Researcher: The target is a TetR family transcriptional regulator from Massilia, possibly just one domain: AAPRPLMGRFVQQSLLDAAEQLFVEQGVSRTTLQHIATAAGVTRGAIYWHFDDKGALFNAMMDRATLPFECALCVMEQANVSDPLHDVRDFMLEIFRVTEQEPGPRRVFEIASLKVEFVDELDAVRERRSQSQQEWMMHVEGRIRLGLESGQVRAGVNPRTIALGLWATMDGMIRNWMFEPKAFGLMETGMHVIDTLLDGIRARPIA
The starting minibinder is: MTRRERLRELIEHIERLRIANYRYFNAKYRGEDSADLYRARMDAFRDLSEFLRDPINREVLFAYLRSR
How does it sit?

Modeller: All structures and binding changes here are computed predictions, not observations. The binder's first helix runs from target L67 and E70 to A56 and Q131, with R30 pairing with target D52 and D53. Its second helix sets F45 against target L73, C74, E77 and H139. The third lays leucines on target L67, P68 and C71.

Researcher: What about substituting K to Y at position 28 and R to F at 68 in the binder?

Modeller: Affinity is expected to fall sharply, and no reliable pose emerges. Y28 cannot keep lysine's salt bridge to target E127, while R68 only grazed target R64, but either substitution could be responsible.

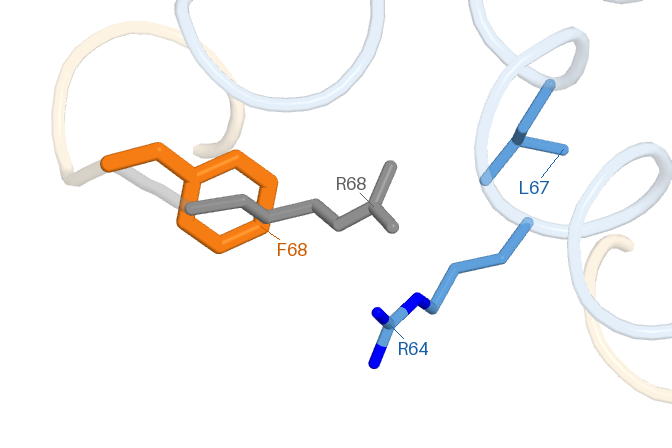
R to F at 68, overlaid on the earlier pose near target R64 and L67, with the old side chain gray, the new orange and target residues blue. Throughout, dashed lines are the polar contacts of just the one model drawn; the text counts only contacts that most of the models share.

Researcher: L to W at position 17, F to Y at 25 and S to D at 49?

Modeller: This mutant is expected to reduce affinity greatly, and its placement is uncertain. The original residues meet target E70, R128/Q131 and C74/Q78, respectively. Tryptophan's bulk or aspartate's charge may fit poorly.

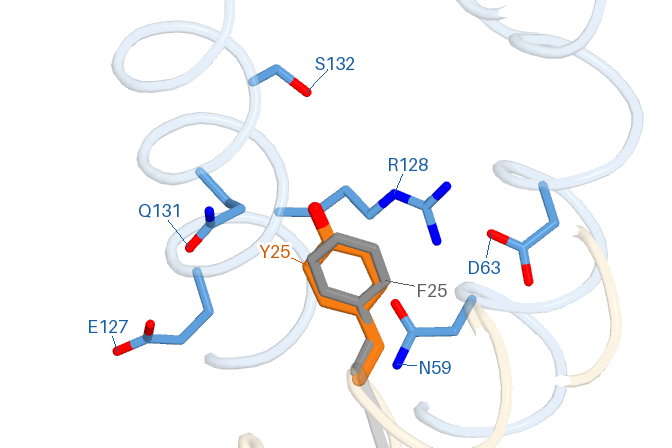
F to Y at 25, overlaid on the earlier pose near target R128 and Q131.

Researcher: R to M at position 18 and R to K at 53?

Modeller: The pair is expected to enhance affinity and becomes the current lead. R18 hardly reached the target, whereas M18 packs against its D63, R64 and L67. K53 still meets target Q78. The added packing plausibly outweighs two hydrogen bonds lost by binder Y29, though neither substitution is isolated.

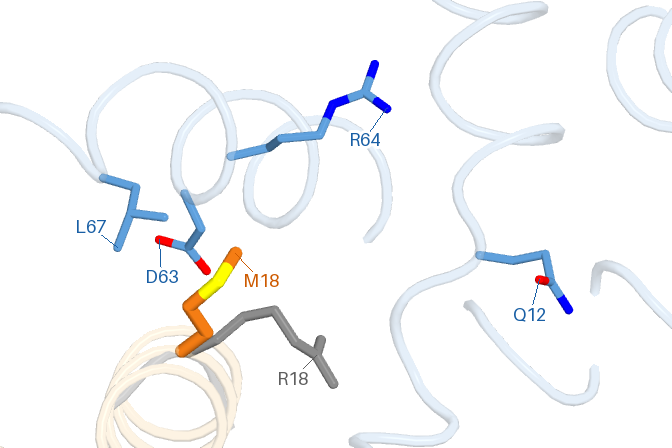
R to M at 18, beside target D63, R64 and L67.

Researcher: F to Y at position 25 alone?

Modeller: Predicted affinity is about the same, so the current lead stays. Both rings rest on target R128 and Q131, suggesting that the earlier triple mutant suffered from its other substitutions.

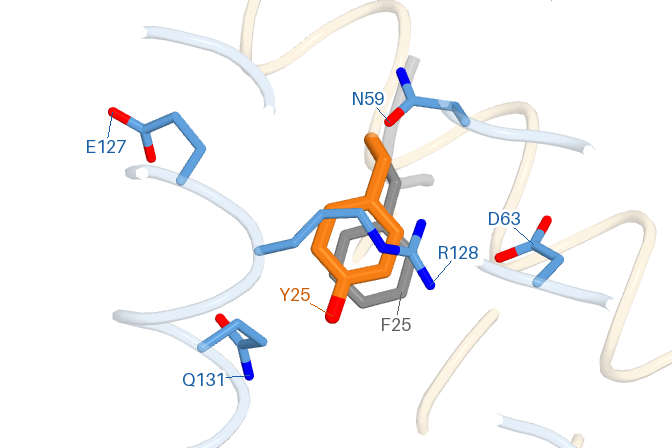
F to Y at 25, beside target R128 and Q131.

Researcher: N to L at position 21?

Modeller: It is expected to enhance affinity, and is carried forward. In the preceding lead, N21 only brushes target D63 and E70; leucine packs on E70, probably using that side chain's carbon stretch. Binder E15 also gains a salt bridge to target R9, while binder R41 loses one to E70.

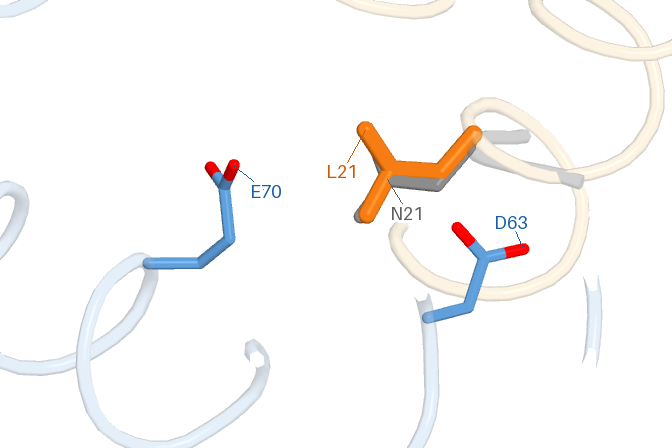
N to L at 21, beside target D63 and E70.

Researcher: M to H at position 18 and R to S at 58?

Modeller: A large drop in affinity is expected. H18 keeps target L67 but loses D63, and the short serine no longer reaches target V75. Binder N26 also lets go of target A56 and N59. Both substituted positions may need longer side chains.

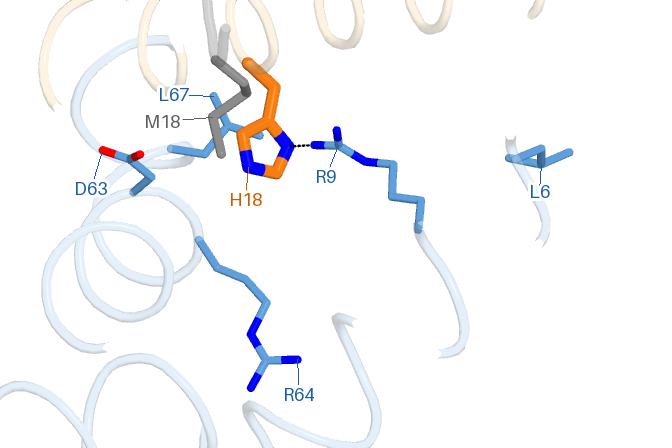
M to H at 18, near target D63 and L67.

Researcher: L to F at position 17, K to Q at 28 and K back to R at 53?

Modeller: Together they are expected to enhance affinity, giving a new current lead. F17 packs on target E70, which L17 had only been skimming. Q28 trades contact with target E127 for a hydrogen bond to Q131, and R53 adds one to target Q78. Some packing is lost elsewhere, including binder L21 on E70, and the credit cannot be divided.

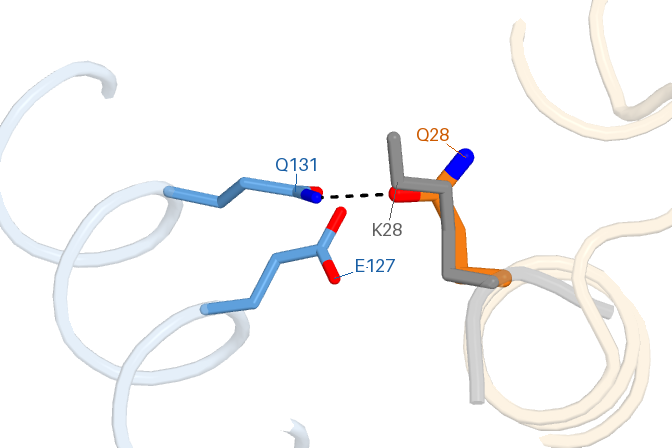
K to Q at 28, beside target E127 and Q131.

Researcher: N to F at position 26 and L to M at 48?

Modeller: These are expected to reduce affinity severely, leaving no dependable pose. N26 sits against target A56 and hydrogen-bonds to N59, a bond phenylalanine's ring cannot make. Disturbing L48 on target C74 could also matter.

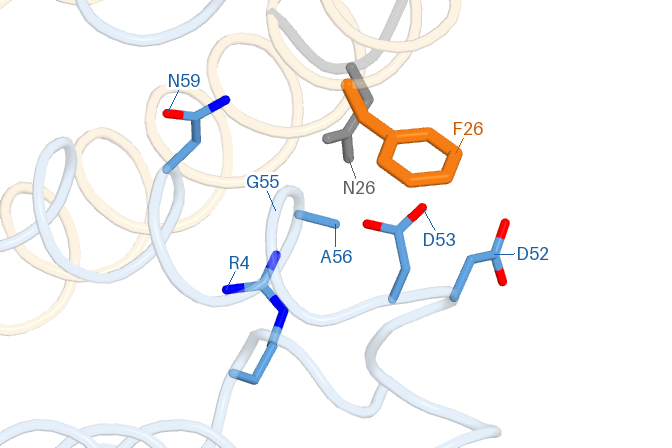
N to F at 26, near target A56 and N59.

Researcher: F to Y at position 25 in this lead?

Modeller: Affinity is expected to hold steady, and F25 stays. Tyrosine keeps the packing on target R128 and the backbone hydrogen bond to target N59. Extra packing on N59 brings no evident benefit.

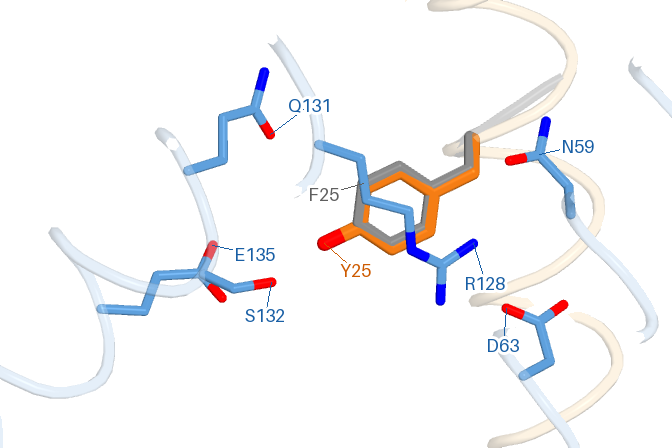
F to Y at 25, beside target N59 and R128.

Researcher: R to A at position 30, F to L at 45 and R to K at 53?

Modeller: Much lower affinity is expected. A30 forfeits the salt bridge to target D52, L45 retains only target C74 from the ring's broad patch, and K53 drops the hydrogen bond to target Q78. An earlier lead tolerated K53, so the other two are likelier causes.

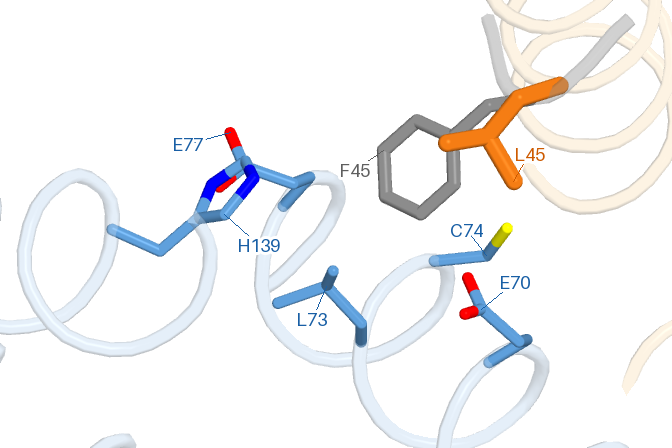
F to L at 45, near target L73, C74, E77 and H139.

Researcher: L to F at position 21, Y to F at 64 and R to L at 68?

Modeller: The mutant is expected to reduce affinity markedly, and cannot be placed with confidence. L21 now lies against target D63, where a ring might be crowded. Y64 and R68 have little target contact, but are not thereby cleared.

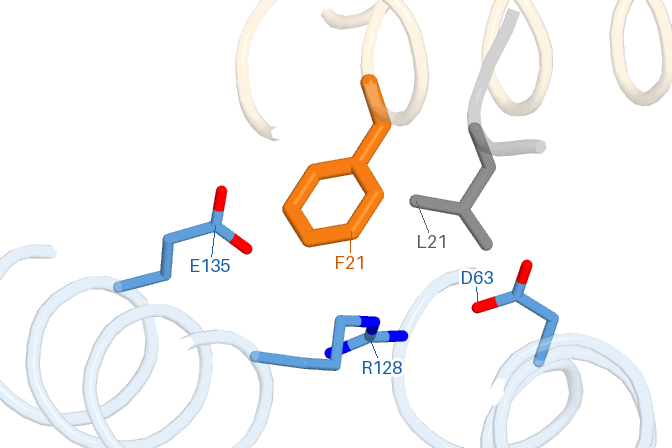
L to F at 21, near target D63 and R128.

Researcher: F to Y at position 25 with R to Q at 46?

Modeller: No real change in affinity is expected, so neither is kept. Y25 preserves the contacts with target N59 and R128, and position 46 stays off the interface. Binder Q28 loses its hydrogen bond to target Q131, apparently at little cost.

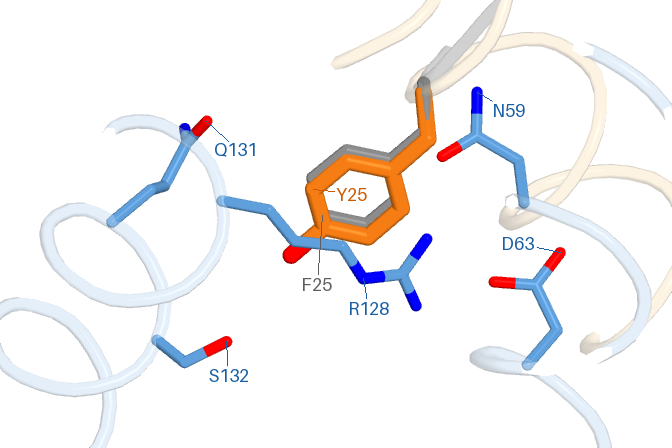
F to Y at 25, with target N59, R128 and Q131.

Researcher: R to M at position 23 and E to D at 50?

Modeller: They are expected to leave affinity essentially unchanged, and the current lead stands. Both seem peripheral: M23 just grazes target A1, and either acid at 50 scarcely meets target Q78.

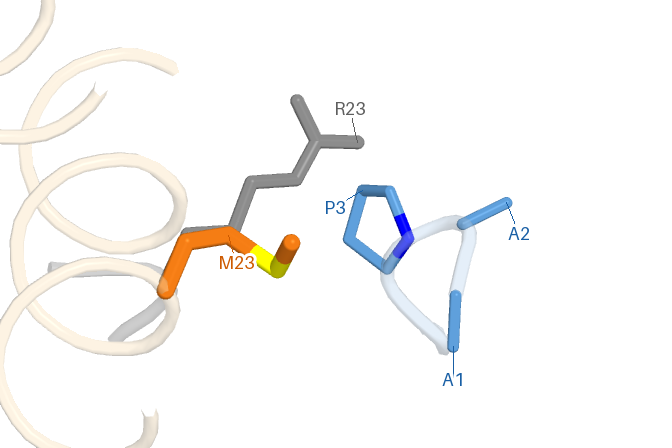
R to M at 23, near target A1, A2 and P3.

Researcher: F to V at position 17 and Y to F at 64?

Modeller: Expected affinity falls steeply. Valine loses the packing on target E70, probably being too short, and binder Q28 and L65 lose target Q131 and C71. Neither residue at 64 makes lasting target contact, yet F64 appears in two poor mutants, so an indirect effect is possible.

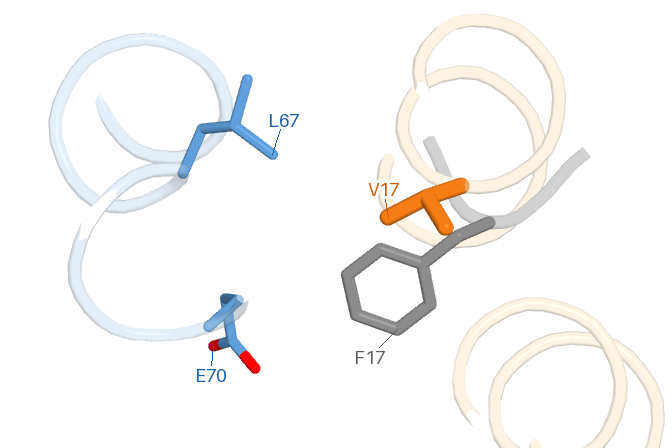
F to V at 17, near target L67 and E70.

Researcher: L to E at position 65?

Modeller: This alone is expected to reduce affinity drastically, with no trustworthy pose. Leucine packs on target C71, and a charge is presumably costly on that nonpolar surface.

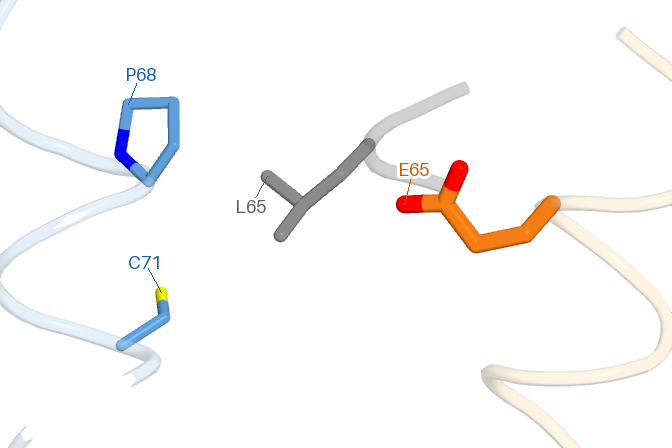
L to E at 65, overlaid on the earlier pose near target P68 and C71.

Researcher: Which design is best overall?

Modeller: The one carrying F17, M18, L21 and Q28. Its modelled interface is confident, and its predicted affinity is far above the starting design's: MTRRERLRELIEHIERFMIALYRYFNAQYRGEDSADLYRARMDAFRDLSEFLRDPINREVLFAYLRSR

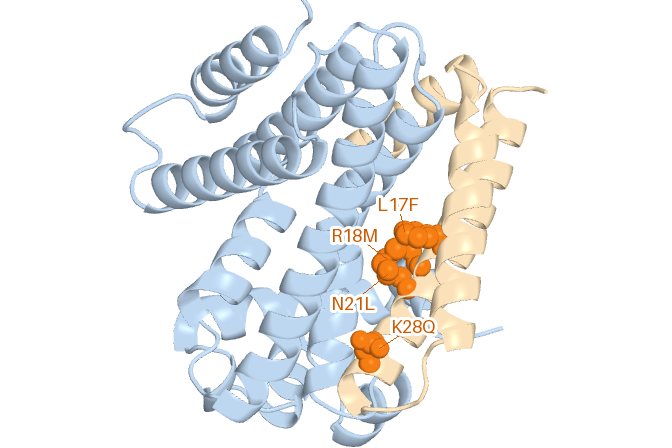
The final complex, with the target pale blue, the binder pale orange and side chains differing from the start as orange spheres.

Researcher: What does this target want from a binder?

Modeller: The predictions favor nonpolar packing along the target's D63 to C74 stretch: binder F17 on E70, M18 on D63 and L67, L21 on D63, F45 and L48 on C74, and L65 on C71. Position 25 accepts F or Y against target R128. Around these, they favor keeping polar links from binder N26, R30 and R53 to target N59, D52 and Q78, and R58's reach to target V75.

They argue against a negative charge at binder position 65. Less certainly, since those substitutions came in groups, they disfavor shorter side chains at 17, 30, 45 and 58, tryptophan at 17, histidine at 18, rings at 21, 26 and 28, and aspartate at 49.